The target is ribosomal RNA small subunit methyltransferase E from Lactobacillaceae.

Target sequence: MQHYFTDNTLGLNETFLMSDDIAHHFISVLRSNNGDKFEIVDSNHKLFIAEVIDKDSSEAKVIEIKNNSVELPVDVTIICGLPKKDKSELIVQKATELGVDHIIFLQTAWSIAQWKNNKASKKINRLSKIVRSAAEQSHRNKIPDVKYLDSINDLLKESYDHKLIAYEESAKKGEKADLINSLNNTKPADSIAAFFGPEGGISPDEVSKLKANGYKTCGLGPRILRTETAPLYFLSSISMWFDLLK

Starting minibinder sequence: MITKEDIKEYVAENPYDVYGLFSWMGYPWTEAMTDLLDKVDDMYDDGASKEDIVEVIEEYAKENGKM

The two are predicted to dock like this:
């Protein structure tokens, strides 16, 4: 069943107009007819089943409320130093499938990539559309947000209940308890954030600033993970912890 | 399948939002798209005509089994 999002609130038995994008995809591209059904998530993250009433006027009706949520019980942020090439697209697509809530791309001292002013907004627009498509395909109850921050000082204005740095020095030393300890201490509705360096790594000054602001270093296992892999490993660990072990 | 008319219609209003076209047609992002997306963005910034942009997208779509 197709899965879409609306910025409006919906209620059972309500008739509504499909947005131009939904109607184009469901009616024109997929050639759906009157009586065909789709999933739609409203502005309150509530999932409904809707039925096409009149394909020519794009009219649909809510016929069922689905009370199931597929969302993680915690609010998860990944913070990525700017990656090279198409890795940002891969990260946002797969992070969305893995249940992320917030994706931050951050200009760091040692990132090789740069998103200059006009390129940053174009890039975020592209990434946000990829995220929306991934949220639809994975049947999420919400669309993750994606944003760009110019400096670590802007990141430090953000507040999180649990803050981590994925740091390769910790992984090489065989530290394995800090991620598990953070997950053990994470309660429903808590926020957890993890910072991941770019290909060039995190500068010592940036690590010191993050630690001074409550970030804790952790390892992500004994092997070195690539820039695009590390955030997905983190999200997979969270999903296993909350969806499967609990 | 994408038609040349689909490409023309989308590009008329969104001349460098190539992922938006593929999403609008129901295609997810893939790694194979990235060179196209970056190429069209550069073409638009360099003042390429909408018709030139359409042709580049059409060629990608033919080569990648979307037309």
């Amino acid at each position: 069943m197709q899965h879409y999002f609306t910025d409006n609130t919906l209620g059972l038995n309500e008739t509504f107009l499909m947005s131009d994008d939904i109607a184009h995809h469901f009616i024109s591209v997929l050639r759906s007819n009157n009586g065909d059904k789709f999933e739609i998530v409203d502005s309150n993250h509530k999932l409904f089943i809707a039925e096409v009433i009149d394909k020519d006027s794009s009219e649909a009706k809510v016929i069922e409320i689905k009370n199931n949520s597929v969302e993680l019980p915690v609010d998860v942020t990944i913070i990525c130093g700017l990656p090279k090439k198409d890795k940002s697209e891969l990260i946002v697509q797969k992070a969305t499938e893995l249940g992320v809530d917030h994706i931050i791309f951050l200009q760091t001292a040692w990132s090789i990539a740069q998103w200059k002013n006009n390129k940053a907004s174009k890039k975020i627009n592209r990434l946000s559309k990829i995220v929306r498509s991934a949220a639809e395909q994975s049947h999420r109850n919400k669309i993750p947000d994606v944003k760009y921050l110019d400096s670590i000082n802007d990141l430090l204005k953000e507040s999180y209940d649990h803050k981590l740095i994925a740091y390769e020095e910790s992984a090489k030393k065989g530290e394995k308890a800090d991620l598990i300890n953070s997950l053990n201490n994470t309660k429903p509705a808590d926020s957890i954030a993890a910072f991941f360096g770019p290909e060039g790594g995190i500068s010592p000054d940036e690590v010191s600033k993050l630690k001074a602001n409550g970030y804790k270093t952790c390892g992500l296992g004994p092997r070195i993970l690539r820039t695009e892999t590390a955030p997905l490993y983190f999200l997979s660990s969270i999903s296993m912890w909350f969806d499967l072990l609990k | 399948m994408i038609t040349k008319e689909d490409i023309k219609e989308y590009v008329a209003e969104n001349p460098y939002d190539v992922y938006g076209l593929f999403s609008w047609m129901g295609y997810p992002w893939t790694e194979a798209m990235t060179d196209l997306l970056d190429k069209v963005d550069d073409m638009y910034d360099d003042g390429a005509s909408k018709e030139d942009i359409v042709e580049v997208i059409e060629e990608y779509a033919k080569e990648n089994g979307k037309m």

All structures and binding outcomes described here are computed predictions, not laboratory measurements.

## Trial 1

Q: In the starting binder, Trp24 and Met25 of helix 2 touch target His24 and Val29 respectively, while Thr34 and Leu37 of helix 3 touch target Asp86 and Arg126. Is binding impaired by W24Q, M25I, T34Y and L37W together?

A: Yes, predicted binding is severely impaired. No reliable complex emerges, and the loss cannot be pinned on one mutation. The starting design remains the parent, the best design so far and the basis for the next trial.

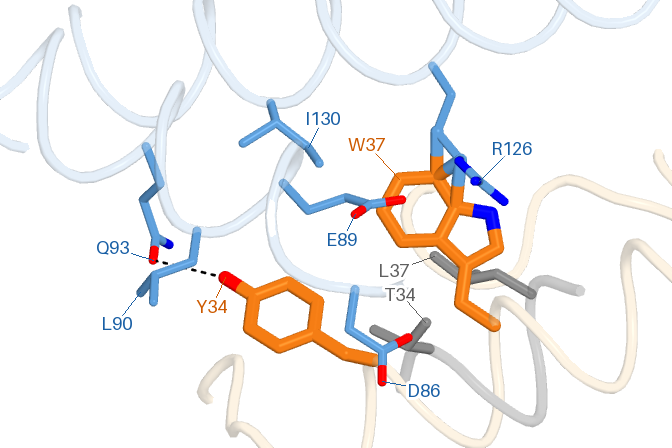
T34Y and L37W near target Asp86, Leu90 and Arg126, with old side chains gray, new ones orange and target residues blue. The close-ups each come from a single predicted structure, whose polar contacts are dashed; a bond that most other predictions lack is treated as absent in the text.

## Trial 2

Q: Binder Ser23, in helix 2, has no lasting contact with the target. Can you tell me whether S23Y improves or worsens binding?

A: It improves predicted binding. Tyr23 lies against target Lys129, Arg132 and Ser133 and hydrogen-bonds to Arg132. The ring probably spans a gap that serine cannot, outweighing losses elsewhere, including the salt bridge from binder Asp38 to target Arg126. S23Y is carried forward.

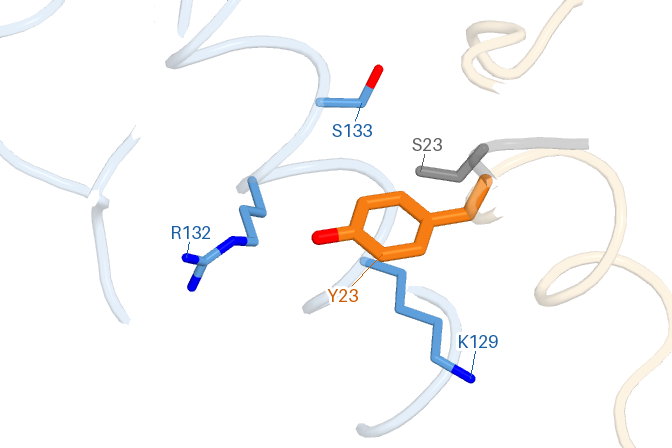
S23Y with target Lys129, Arg132 and Ser133.

## Trial 3

Q: In binder helix 2, Tyr19 touches target Arg126, Lys129 and Ile130; Trp24 meets target Asp20, Asp21 and His24; and Met25 meets target Val29. Binder Lys66, in a loop, has no steady partner. Would you kindly tell me whether combining Y19F, W24L, M25F and K66M is a gain or a loss?

A: Seemingly a gain, according to the prediction. Phe19 retains target Lys129 and Ile130, Leu24 retains target Asp21 and a backbone hydrogen bond to His24, and Phe25 reaches both His24 and Val29 on the target. Met66 stays unengaged, while binder Tyr23 adds a hydrogen bond to target Glu136. Better nonpolar packing may be responsible, though no single mutation can take the credit. All four join the parent.

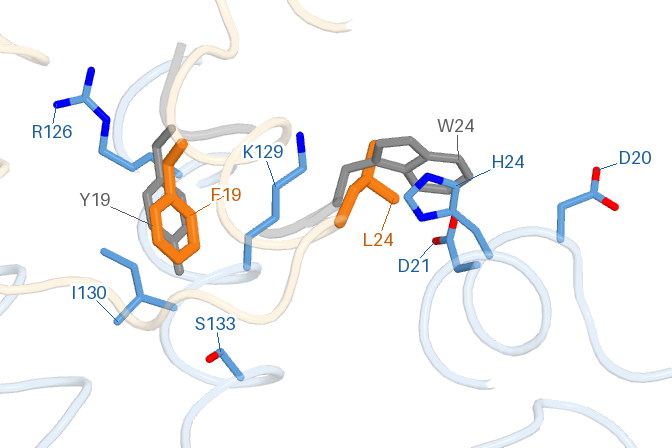
Y19F and W24L with target Asp21, His24, Lys129 and Ile130.

## Trial 4

Q: Binder Leu37, in helix 3, rests against target Arg126. Could you comment on whether L37M favours or disfavours binding?

A: It disfavours binding in the model. Met37 still meets Arg126, but binder Tyr23 loses its packing against target Arg132. Branched leucine may support the arginine's hydrocarbon stem better than flexible methionine does. The parent keeps Leu37.

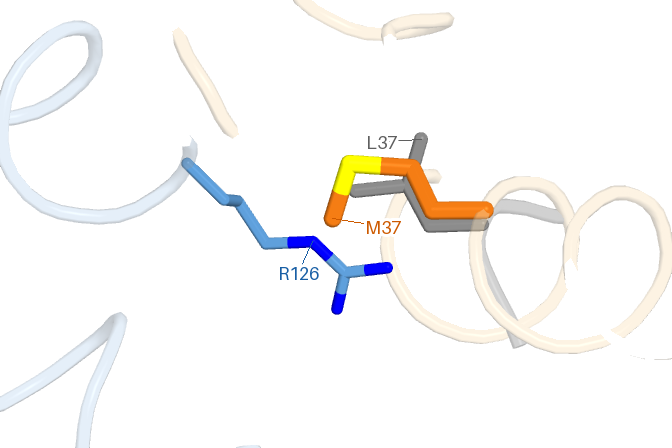
L37M beside target Arg126.

## Trial 5

Q: Binder Phe19, in helix 2, sits against target Lys129 and Ile130. Is the F19W variant worse at binding than the parent?

A: Yes, it is predicted to be far worse, with no dependable placement on the target. Since both tyrosine and phenylalanine fit here, the site may have room for a single ring but not tryptophan's fused pair. Phe19 stays.

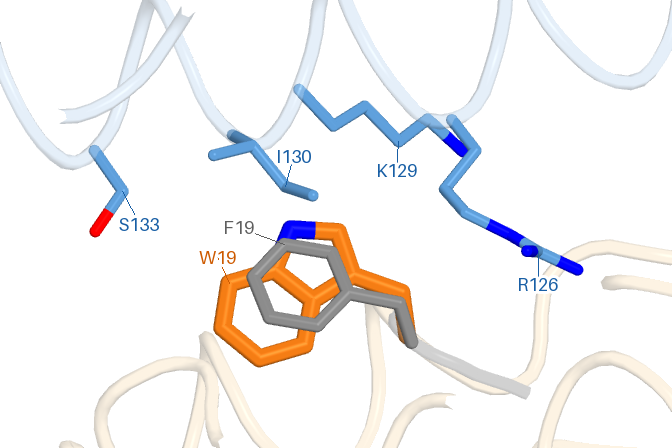
F19W with target Arg126, Lys129, Ile130 and Ser133.

## Trial 6

Q: Binder Gly26, in the loop after helix 2, only grazes target His25. Does G26K undermine what the parent already does well?

A: Yes, it greatly undermines predicted binding. Lys26 touches target Tyr4 and His25 and forms a salt bridge with target Glu136, so the contacts do not explain the loss. Perhaps the loop needs a backbone shape that glycine adopts most easily. Gly26 is retained.

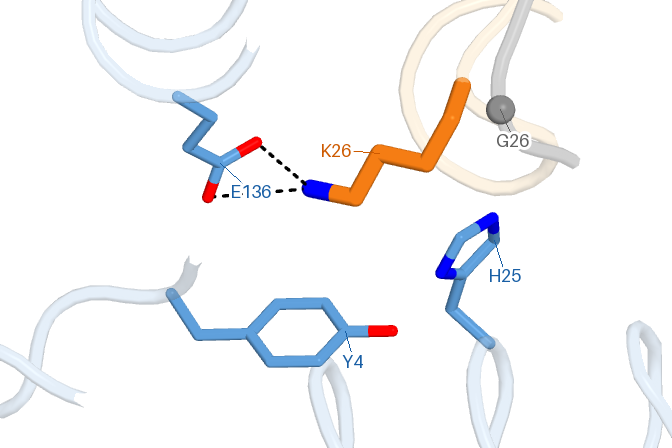
G26K with target Tyr4, His25 and Glu136.

## Trial 7

Q: Binder Tyr23, in helix 2, hydrogen-bonds to target Arg132 and Glu136 and nestles against them and Ser133. Is binding impaired by Y23K?

A: Yes, computed binding is badly impaired, and the bound arrangement becomes uncertain. Lysine could in principle pair with Glu136, but it lacks the ring and brings positive charge near Arg132. Taken with serine's poorer showing, this suggests that the site rewards a ring with a polar tip. Tyr23 stays.

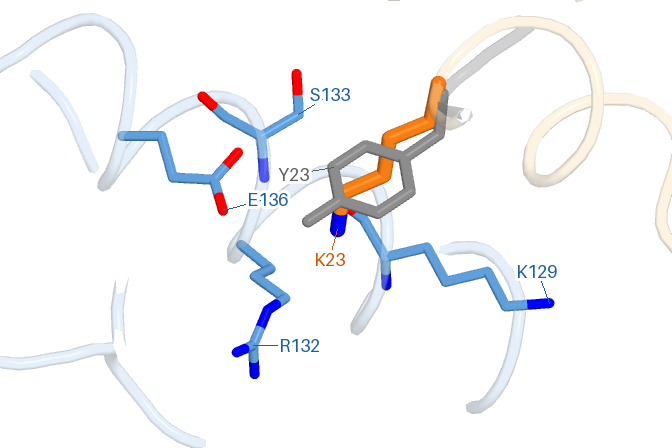
Y23K laid onto the parent's pose, with target Lys129, Arg132, Ser133 and Glu136.

## Trial 8

Q: Binder Phe25 contacts target His24 and Val29, and the binder's loop residue Trp29 lies against target Glu89, Leu90, Gln93 and Ile130. Binder Val18 (helix 2) and Asn64 (helix 4) make no regular contact. In your view, is the variant with V18L, F25N, W29Y and N64E a gain or a loss?

A: Seemingly a large loss in predicted binding. The model finds no convincing complex. Shrinking two aromatic contact residues is a plausible cause, but their effects are not separated here. The parent is unchanged.

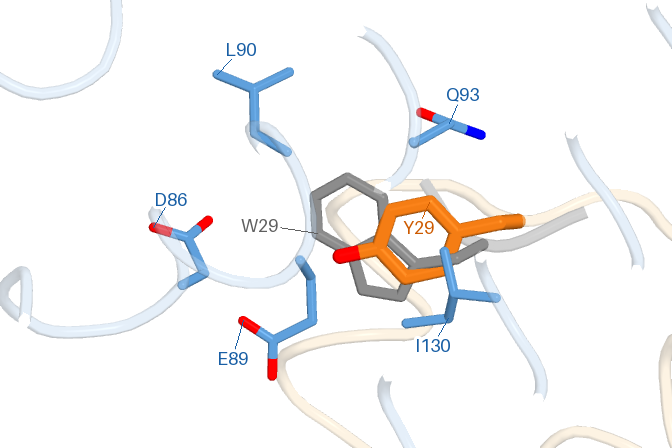
W29Y with target Glu89, Leu90, Gln93 and Ile130.

## Trial 9

Q: Binder Trp29 covers the patch around target Leu90, and binder Leu37 meets target Arg126. The binder's Val18 and Lys39, in helices 2 and 3, lack steady partners. Could you comment on whether V18L, W29Y, L37M and K39R together favour or disfavour binding?

A: They strongly disfavour it in the prediction, leaving no trustworthy structure to inspect. L37M is already unfavourable alone. Of the mutations shared with trial 8, W29Y is more suspect than V18L because it alters a contact residue, though neither is isolated. None is kept.

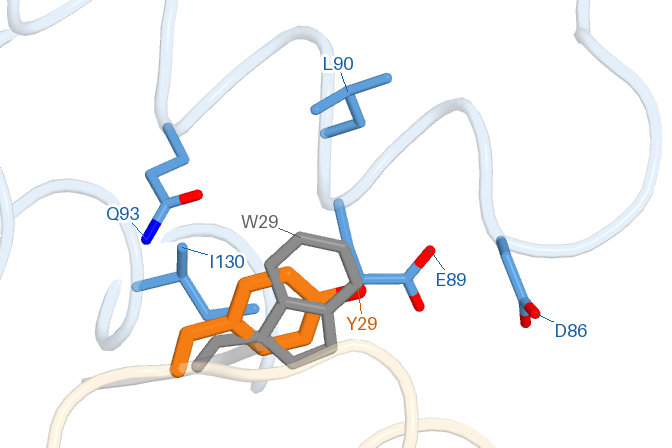
W29Y near target Asp86, Glu89, Leu90, Gln93 and Ile130.

## Trial 10

Q: Besides touching target Glu89, Leu90, Gln93 and Ile130, binder Trp29 makes a backbone hydrogen bond with Gln93. Is the W29M variant worse at binding than the parent?

A: Yes, it is expected to be much worse, and no clear binding mode appears. Methionine is also nonpolar, so greasiness alone seems insufficient; this patch probably needs tryptophan's broad, rigid face. Trp29 remains.

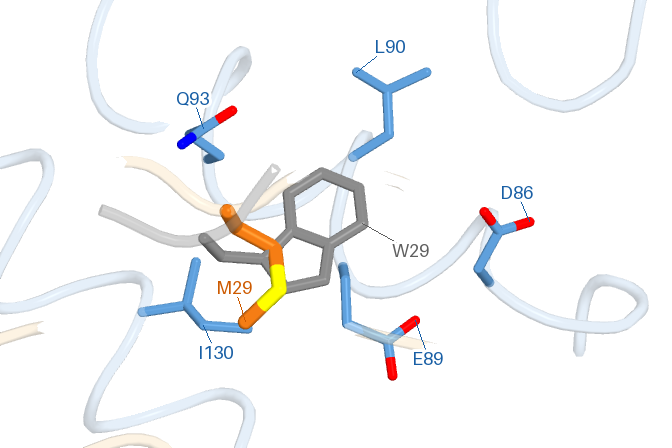
W29M with target Glu89, Leu90, Gln93 and Ile130.

## Trial 11

Q: Binder Leu24, in helix 2, touches target Asp21 and shares a backbone hydrogen bond with target His24. Does L24F undermine what the parent does well?

A: Yes, modelled binding falls sharply. Phe24 keeps those contacts and adds packing against His24, while binder Asp38 replaces binder Glu31 as the like charge near target Asp86. These changes do not clearly explain the drop, nor does size alone, since earlier parents accommodate tryptophan here. Leu24 stays.

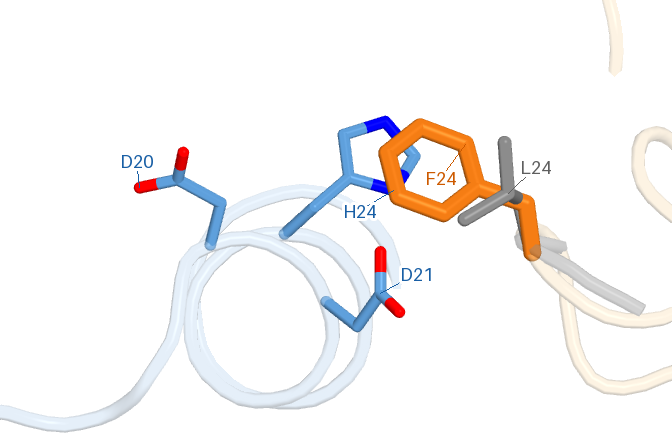
L24F with target Asp20, Asp21 and His24.

## Trial 12

Q: In the binder, Tyr10 (helix 1) brushes target Lys129, Tyr16 (a loop) leans on target Lys122, Phe25 meets target His24 and Val29, and Asp45 (helix 3) currently has no stable contact. Is binding impaired by Y10R, Y16V, F25E and D45Q together?

A: Yes, heavily so in the prediction, which cannot place the binder reliably. A charged glutamate beside nonpolar Val29 may be costly, as may an arginine near Lys129, but the causes cannot be separated. The parent stands.

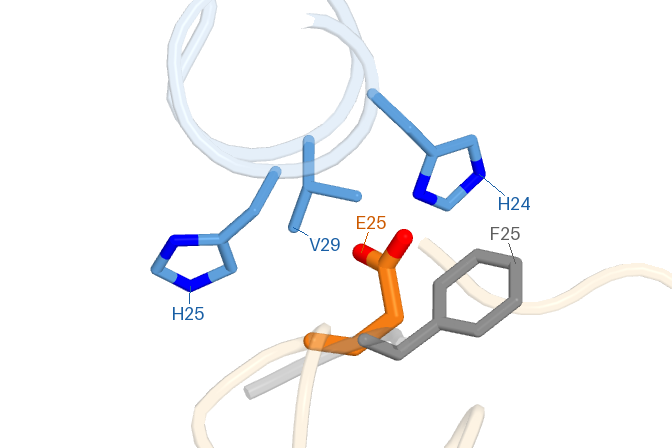
F25E laid onto the parent's pose, with target His24, His25 and Val29.

## Trial 13

Q: Binder Pro28, in the loop between helices 2 and 3, makes only glancing contact with target Gln93 and Ser133. Can you tell me whether P28S improves or worsens binding?

A: It improves computed binding. Ser28 hydrogen-bonds to target Gln137. Binder Leu37 also regains its backbone hydrogen bond to target Arg126, and binder Asp45 its salt bridge to target Lys122. Serine offers hydrogen-bond donors that proline lacks, and its freer backbone may help helix 3 settle. P28S is carried forward.

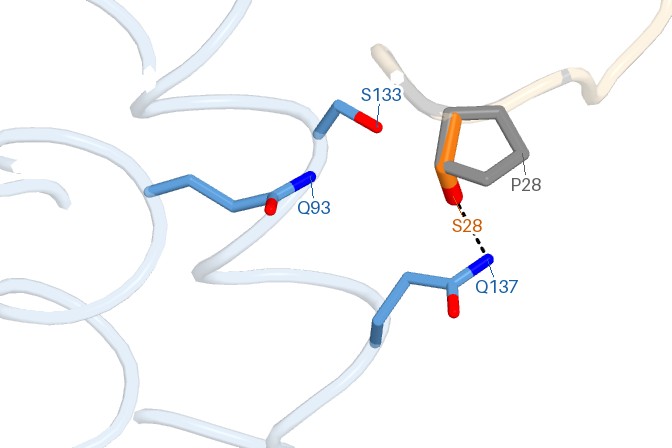
P28S with target Gln93, Ser133 and Gln137.

## Trial 14

Q: Binder Leu37 now holds target Arg126 through both packing and a backbone hydrogen bond. Would you kindly tell me whether L37M is a gain or a loss on this parent?

A: Seemingly a loss in predicted binding. Met37 keeps the packing but not the hydrogen bond, and binder Ser28 loses its bond to target Gln137. The same result on two parents suggests that leucine's shape matters. Leu37 is kept.

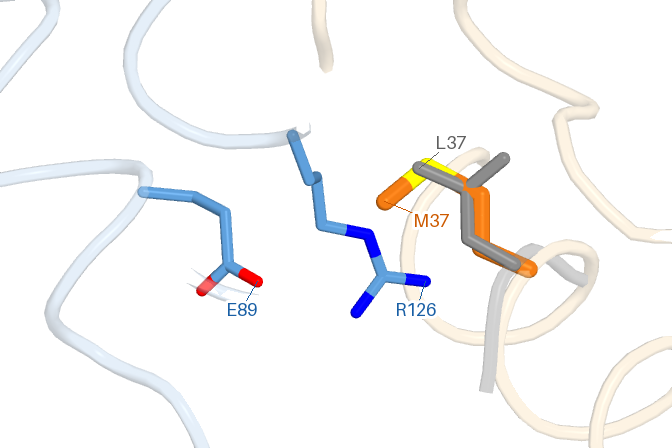
L37M with target Glu89 and Arg126.

## Trial 15

Q: Binder Leu24 still touches target Asp21 and has its backbone hydrogen bond to target His24. Could you comment on whether L24Q favours or disfavours binding?

A: It is predicted to disfavour binding. Gln24 preserves the backbone bond but no longer rests against Asp21. That lost packing may contribute, although phenylalanine keeps it and also fares poorly, which hints at a particular fit for leucine. The mutation is dropped.

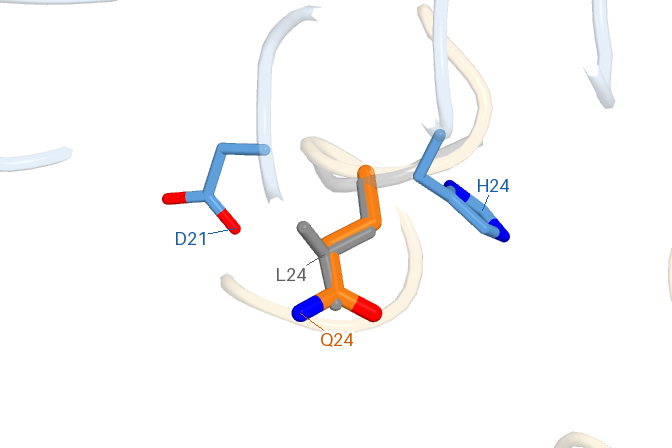
L24Q with target Asp21 and His24.

## Trial 16

Q: Binder Ala32, in helix 3, has no consistent target contact. Is the A32S variant worse at binding than the parent?

A: Yes, it is modelled as worse. Ser32 finds no partner either, but the bond from binder Ser28 to target Gln137 disappears, and binder Asp38 approaches the like-charged target Asp86. Serine favours helices less than alanine does, so the effect may be an indirect shift in the binder. Ala32 stays.

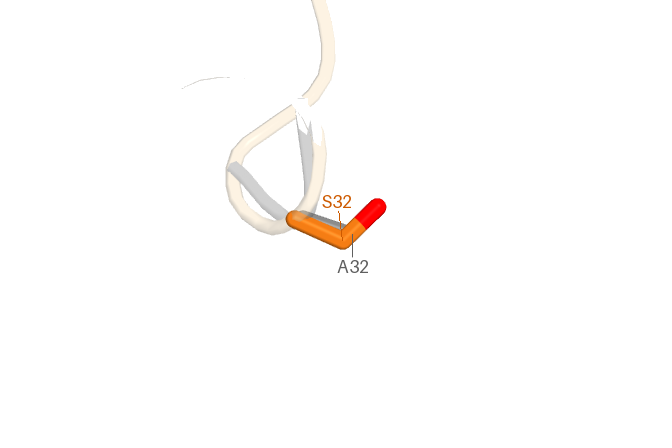
A32S, with no target residue close enough to be drawn.

## Trial 17

Q: Binder Asp17, in the loop before helix 2, lies against target Lys129 and forms a salt bridge with it. Does D17T undermine what the parent does well?

A: Yes, it severely undermines predicted binding, and no well-defined complex results. Uncharged threonine cannot form that salt bridge, which probably helps position helix 2. Asp17 is retained.

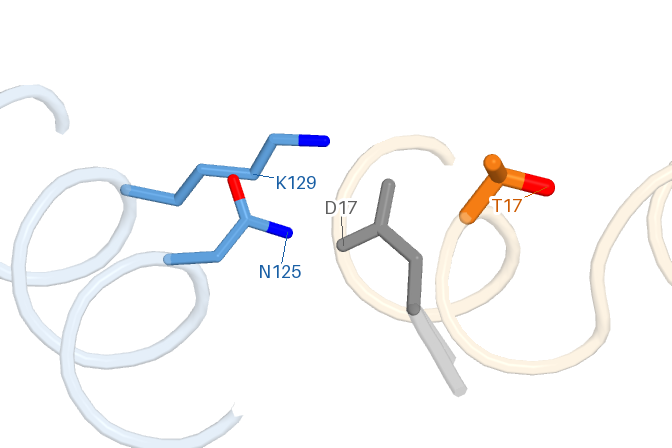
D17T laid onto the parent's pose, with target Asn125 and Lys129.

## What the predictions favour

The best design comes from trial 13 and carries Y19F, S23Y, W24L, M25F, P28S and K66M. It is predicted to bind far better than the start, with a confidently modelled interface.

Final sequence: MITKEDIKEYVAENPYDVFGLFYLFGYSWTEAMTDLLDKVDDMYDDGASKEDIVEVIEEYAKENGMM

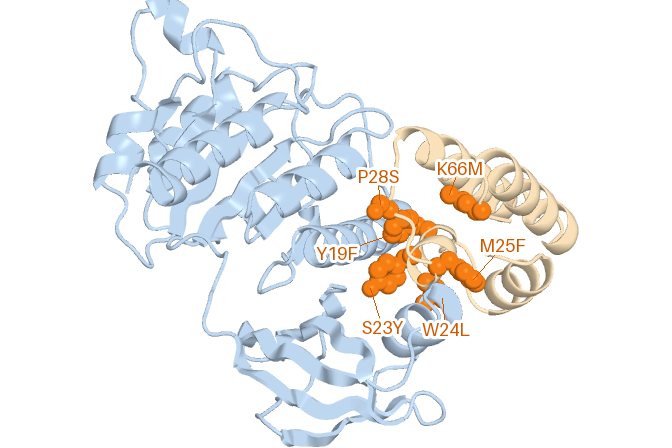
The whole final complex, with the target pale blue, the binder pale orange and side chains that differ from the start as orange spheres.

The predictions favour aromatic binder residues matched to each patch: a single ring at position 19 against target Lys129 and Ile130, tyrosine at 23 bonding to target Arg132 and Glu136, and tryptophan at 29 across target Glu89, Leu90, Gln93 and Ile130. Binder Phe25 appears to suit target His24 and Val29, though it is never tested alone. Leucine is preferred at binder positions 24 and 37, against target Asp21 and Arg126 respectively.

Around this core, the predictions favour binder Ser28 bonding to target Gln137 and Asp17 pairing with target Lys129. Binder Asp38 and Asp41 also pair with target Arg126, and binder Asp45 with target Lys122, although their separate worth is untested.

In the binder, the predictions argue against enlarging Phe19, shrinking Trp29, removing Tyr23's ring or Asp17's charge, and swapping either interface leucine, even for another nonpolar residue. They also favour leaving the small Gly26 and Ala32 in place, although these make little or no contact with the target.